Interviewer: The target is the DUF3046 domain-containing protein from Mobiluncus.

Target sequence: MPAFQGGPVQRGMTRSQFKQALAEVFPHGLGETLVSDQVLTEWGMTAHQALERGADPLEVWQALLRATDRDTEENLFWHRRDLHASRH

Starting binder sequence: DREERERLIQRYVRIITRILRYLLRLRFLARKSRSERDRRVIEILKSELEEARRELREFLREVREAGVDFSDYFSERFVERLIRRVEAAIR

Backbone model:
């Protein structure tokens, strides 16, 4: 298990965290464009379509990052940033 | 310049939106009927994709000439790969 142990009992990313990460990593409306129109190889459909069908938000997030060559460690584990971030 | 950077980012989003939307439509139509209407729509989409590809190449040139780092917004590798996807789709 990664070092993150706080928050909700889930190990993954919530839909709320997905939306927050999307807006931060892909600003200026780019995230919404990608969610709506970028086909993700892992599902053969867009992130929007995959999420409608119950796909895990973390898996969709990471697939979106891979599809756009933005899959850095910081981005892949965005939902765990509380362990490394200053929120003051 | 902050205003220049913002203008370039907004232009990027506009171009990428067109390309991804048209690629998605083209993918859908390529799996469907060979009706004359569908064939005409496919040719229109290819023409629009060709124009968007030219705009994307011009955008890349402008970014490189400006010397501004956009790595926190997009990957040039992704853009180059997208250009190749458009080239394949037009063929």
């Amino acid at each position: 298990m990664p070092a993150f142990q706080g928050g909700p009992v889930q190990r993954g990313m919530t839909r709320s965290q997905f939306k927050q990460a999307l807006a931060e990593v892909f600003p200026h409306g780019l995230g919404e464009t990608l969610v709506s129109d970028q086909v993700l190889t892992e599902w053969g459909m867009t992130a929007h379509q995959a999420l409608e069908r119950g796909a895990d938000p973390l898996e969709v997030w990471q697939a979106l990052l891979r599809a756009t060559d933005r899959d850095t460690e910081e981005n892949l584990f965005w939902h765990r940033r509380d362990l490394h971030a200053s929120r003051h | 310049d902050r205003e220049e950077r913002e203008r370039l980012i907004q232009r990027y989003v506009r171009i990428i939106t067109r390309i991804l939307r048209y690629l998605l439509r083209l993918r859908f139509l390529a799996r469907k009927s060979r009706s004359e209407r569908d064939r005409r729509v496919i040719e229109i989409l290819k023409s629009e994709l060709e124009e968007a590809r030219r705009e994307l190449r011009e955008f890349l040139r402008e970014v490189r000439e400006a010397g501004v780092d956009f790595s926190d917004y997009f990957s040039e590798r992704f853009v180059e790969r997208l250009i190749r996807r458009v080239e394949a789709a037009i063929r």

Designer: All structures and outcomes here are computed rather than measured, with each predicted complex judged at its binding interface.

Interviewer: What does T17K/E55D do to the binder?

Designer: Predicted affinity increases, so this mutant becomes the current lead. In the binder's first helix, Thr17 hydrogen-bonds to and rests against target Thr33. The longer Lys17 still touches Thr33, but also lies along target Leu30 and hydrogen-bonds to the backbone of target His28. Nearby contacts rearrange, with binder Tyr12 leaving Leu30. Position 55, in the second helix, has no lasting target contact either way. Lysine's reach is the likelier cause, though the mutations aren't separated.

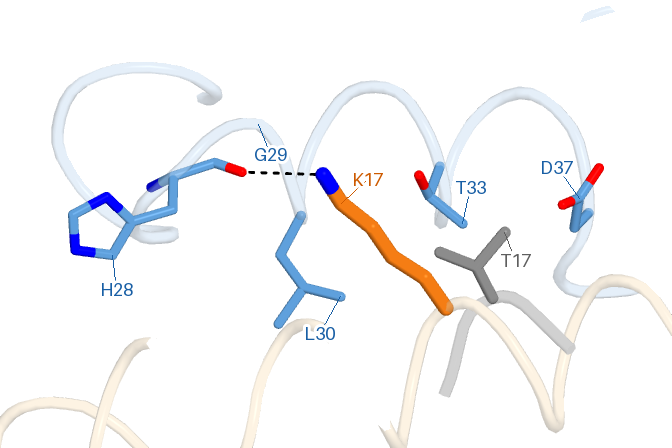
T17K, with the old side chain in gray, the new one in orange, and target residues including His28, Leu30 and Thr33 in blue. Each close-up shows one of several predicted models, with close polar atoms joined by dashes; the discussion ignores those that don't recur across predictions.

Interviewer: What about V13L/R21L, both in the first helix?

Designer: It is a far poorer predicted binder, with no reliable placement on the target. In the lead, Val13 nestles against target Pro27, His28 and Leu30, while Arg21 forms a salt bridge with target Asp37. Leucine may crowd the first site and cannot pair charges at the second. Either could be responsible.

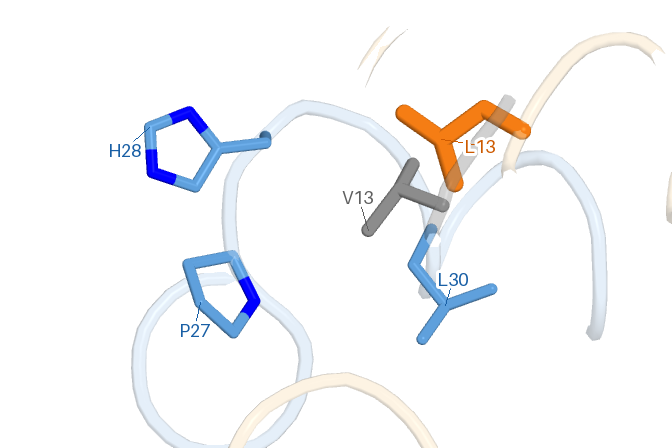
V13L beside target Pro27, His28 and Leu30.

Interviewer: And F78N, in the binder's third helix?

Designer: That is predicted to be very damaging. Phe78 rests against target Thr68, and with asparagine no convincing complex emerges. A small polar amide probably can't replace the ring's broad nonpolar surface.

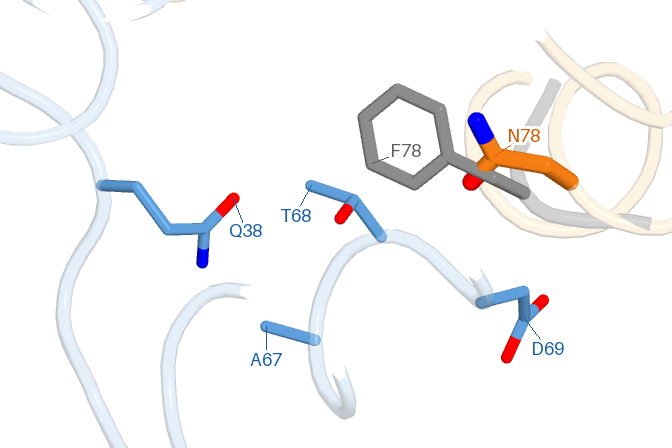
F78N laid onto the lead's pose, near target Ala67, Thr68 and Asp69.

Interviewer: How does K17P/F74D fare?

Designer: Predicted affinity decreases sharply, and the binder's position becomes uncertain. Proline can't reproduce Lys17's hydrogen bond to target His28 and tends to disrupt helices. Aspartate puts a charge in place of Phe74, a binder loop residue that grazes target Arg70. Both might contribute.

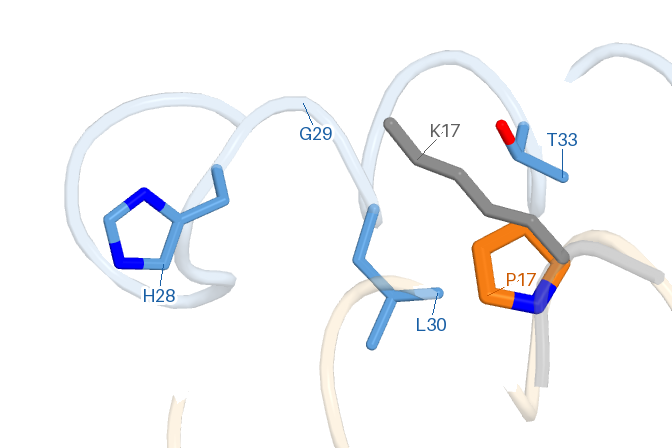
K17P superimposed on the lead's pose, with target His28, Leu30 and Thr33.

Interviewer: What happens with I9E/R81N?

Designer: It is far inferior by the score. In the first helix, position 9 trades nonpolar contact with target Pro27 for a hydrogen bond to target His28, while binder Glu6 loses its own bond to His28 and Lys17 leaves target Leu30. In the third helix, Arg81's hydrogen bond to the backbone of target Ala67 disappears, presumably because asparagine is too short. The new bond apparently can't offset these losses.

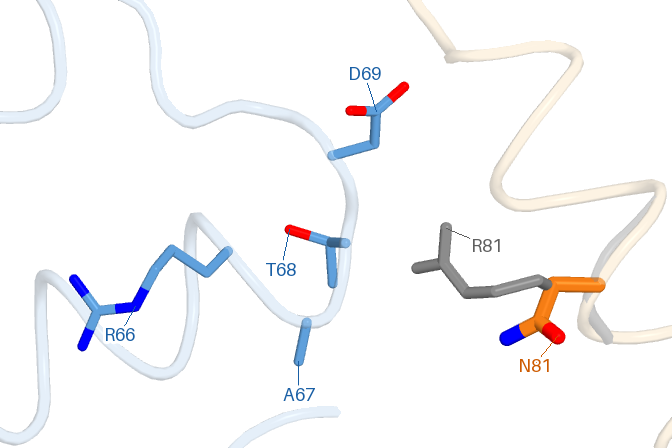
R81N near target Arg66, Ala67, Thr68 and Asp69.

Interviewer: What is the effect of S75Y?

Designer: It is predicted to impair binding severely. Ser75, in the binder's loop, sits against target Asp69. The tyrosine mutant finds no dependable binding arrangement, suggesting too little room for a bulky ring.

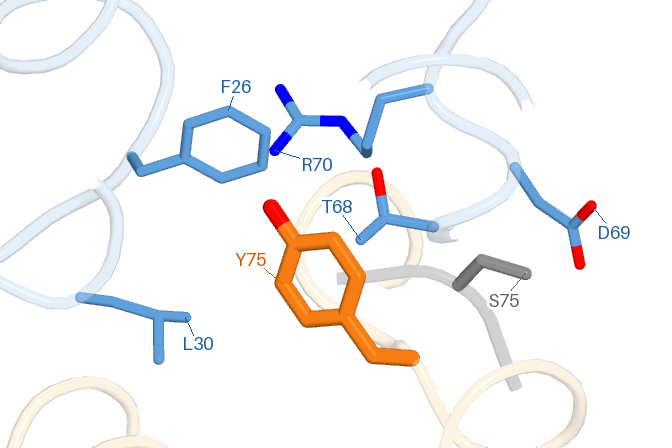
S75Y placed on the lead's pose, near target Thr68, Asp69 and Arg70.

Interviewer: How about F78H?

Designer: This is a much poorer predicted binder. Histidine keeps the contact with target Thr68, adds one with target Asp69, and hydrogen-bonds to Asp69 through its own backbone. Elsewhere, though, binder Ile9, Lys17 and Arg85 lose their contacts with target Pro27, Leu30 and Gln38, respectively. The smaller, more polar ring may seat the whole binder less well.

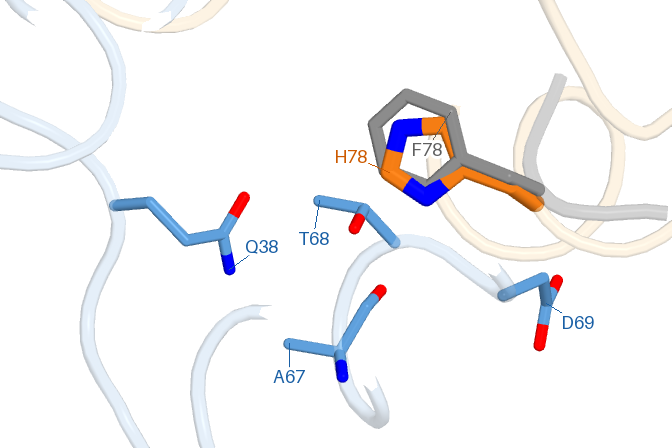
F78H with target Gln38, Thr68 and Asp69.

Interviewer: And F78I?

Designer: Predicted affinity again decreases steeply. Where phenylalanine lies against target Thr68, isoleucine yields no trustworthy complex. It is nonpolar but branched rather than flat, so hydrophobicity alone seems insufficient.

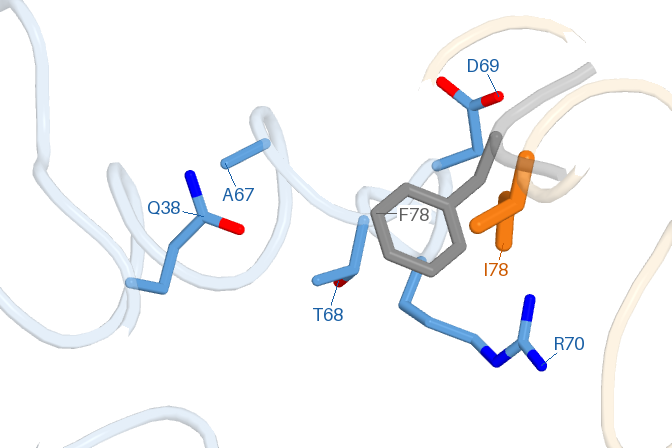
F78I beside target Ala67, Thr68 and Asp69.

Interviewer: What does R27A do?

Designer: It is predicted to be highly damaging. From the first helix, Arg27 reaches across to touch target Val39 and hydrogen-bond to the backbone of target Gly44. Alanine does neither, so the binder likely loses an anchor.

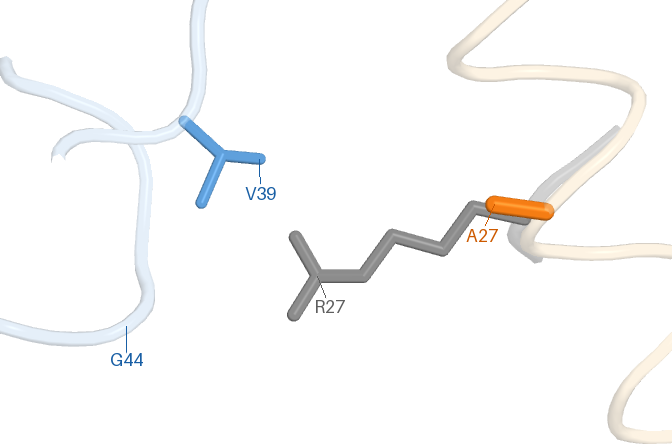
R27A with target Val39 and Gly44.

Interviewer: How does V13T/R85K compare with the current lead?

Designer: By the score, it is greatly inferior. Thr13 keeps valine's contacts with target His28 and Leu30 but loses Pro27, which binder Ile9 also leaves for His28. In the third helix, Arg85 hydrogen-bonds to target Gln38, whereas lysine only brushes it. Added polarity at 13 or shorter reach at 85 could explain the drop.

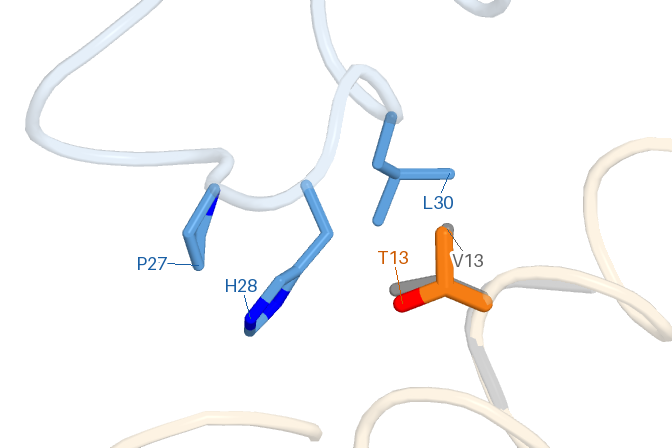
V13T next to target Pro27, His28 and Leu30.

Interviewer: What about F78L?

Designer: Leucine is predicted to impair binding greatly. The binder shifts, and residue 78 meets target Asp37 and Gln38 instead of Thr68. Binder Ile9 and Lys17 slip off target Pro27 and Leu30, and binder Asp72 loses its backbone hydrogen bond to target Arg70. Together, the substitutions at 78 suggest that a large, flat, nonpolar ring holds the binder in register.

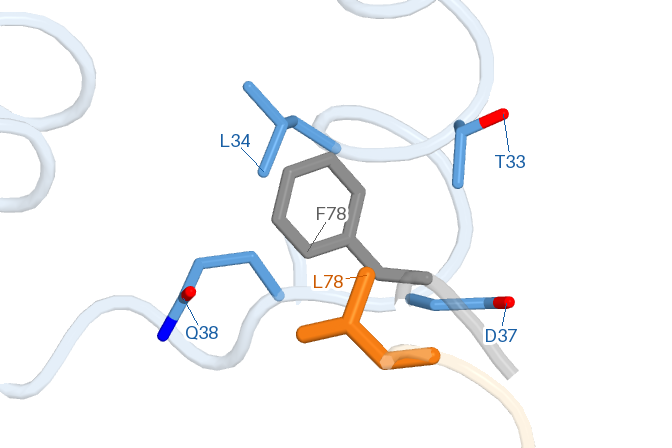
F78L with the lead laid onto the mutant's pose, near target Asp37 and Gln38.

Interviewer: And I16A, in the first helix?

Designer: That is predicted to improve binding, and it joins T17K/E55D in the current lead. Ile16 presses against target Leu30, while alanine only skims it. However, binder Tyr12 regains contact with Leu30, so removing bulk may let the neighboring ring settle in.

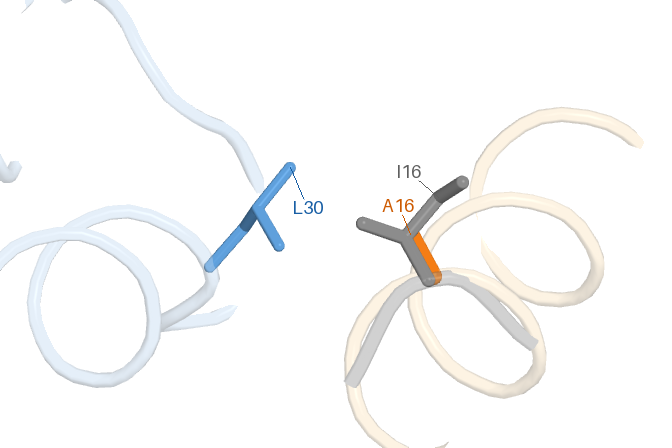
I16A beside target Leu30.

Interviewer: What comes of K17Y/D72Y?

Designer: It is a far poorer predicted binder, and its docking can't be trusted. In the lead, Lys17 spans target His28, Leu30 and Thr33, and the backbone of Asp72, in the binder's loop, hydrogen-bonds to target Arg70. A bulky ring might disturb either site, but this pair can't tell us which.

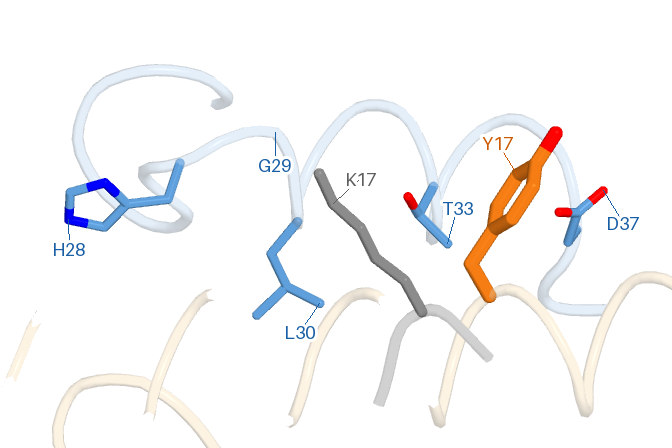
K17Y with target His28, Leu30 and Thr33.

Interviewer: And D72K?

Designer: Predicted affinity increases, and the mutation is carried into the current lead. Both aspartate and lysine hydrogen-bond to target Arg70 through the binder's backbone, so the contacts don't explain the gain. Reversing the charge might suit the wider surroundings, which include target Asp69.

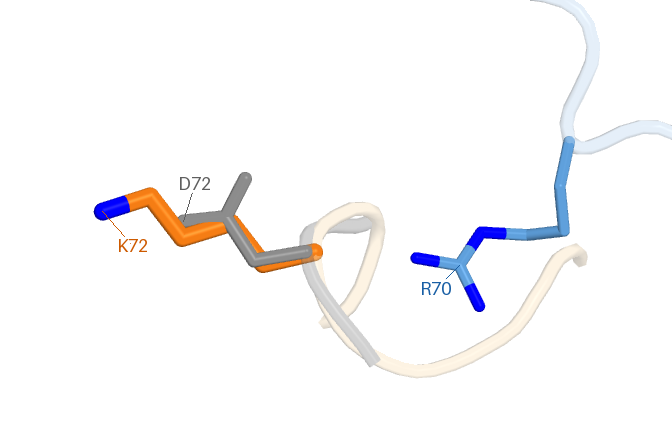
D72K beside target Arg70.

Interviewer: What does S71D do in that loop?

Designer: It is inferior by the score. Serine and aspartate both make only glancing contact with target Arg70, and no salt bridge forms. Binder Lys17 even gains contact with target Gly29, so the interface offers no clear reason.

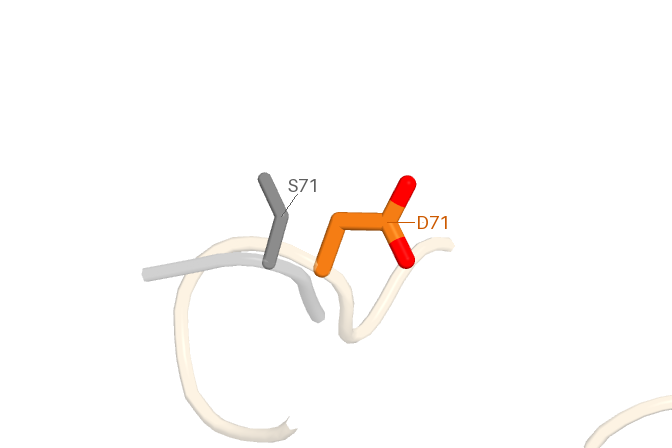
S71D, with no target residue close enough to be drawn.

Interviewer: How does F74V turn out?

Designer: It is predicted to impair binding. Phe74 just brushes target Arg70, and valine loses even that. The ring may also support the binder's loop.

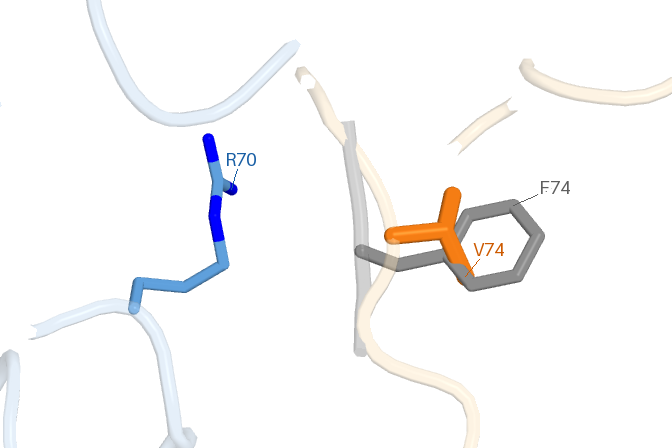
F74V near target Arg70.

Interviewer: Which design is best overall?

Designer: The one carrying I16A/T17K/E55D/D72K. It is a far better predicted binder than the start, with a confidently modelled interface.

Final binder sequence: DREERERLIQRYVRIAKRILRYLLRLRFLARKSRSERDRRVIEILKSELEEARRDLREFLREVREAGVDFSKYFSERFVERLIRRVEAAIR

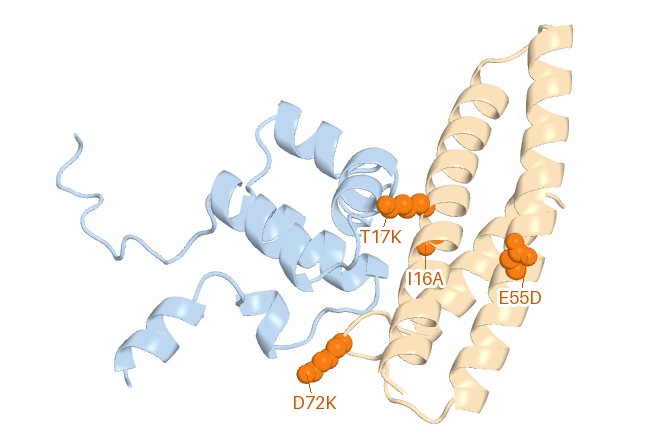
The final complex, with the target pale blue, the binder pale orange, and side chains that differ from the start as orange spheres.

Interviewer: What does this target want from a binder?

Designer: The predictions favor a first helix presenting nonpolar Ile9 and Val13 to the target's Pro27, His28 and Leu30 patch, with a small residue at 16 and Tyr12 against Leu30. Long basic side chains appear to suit binder positions 17, 27, 81 and 85, reaching target His28, the Val39 region, Ala67 and Gln38, respectively. Of these, only Arg27 is tested alone.

In the binder's loop, they favor lysine over aspartate at 72, whose backbone meets target Arg70, along with Ser71, Phe74 and a small residue at 75. The clearest preference is for binder Phe78 against target Thr68. They argue against replacing that ring, trimming Arg27, adding bulk at 75 or putting aspartate at 71.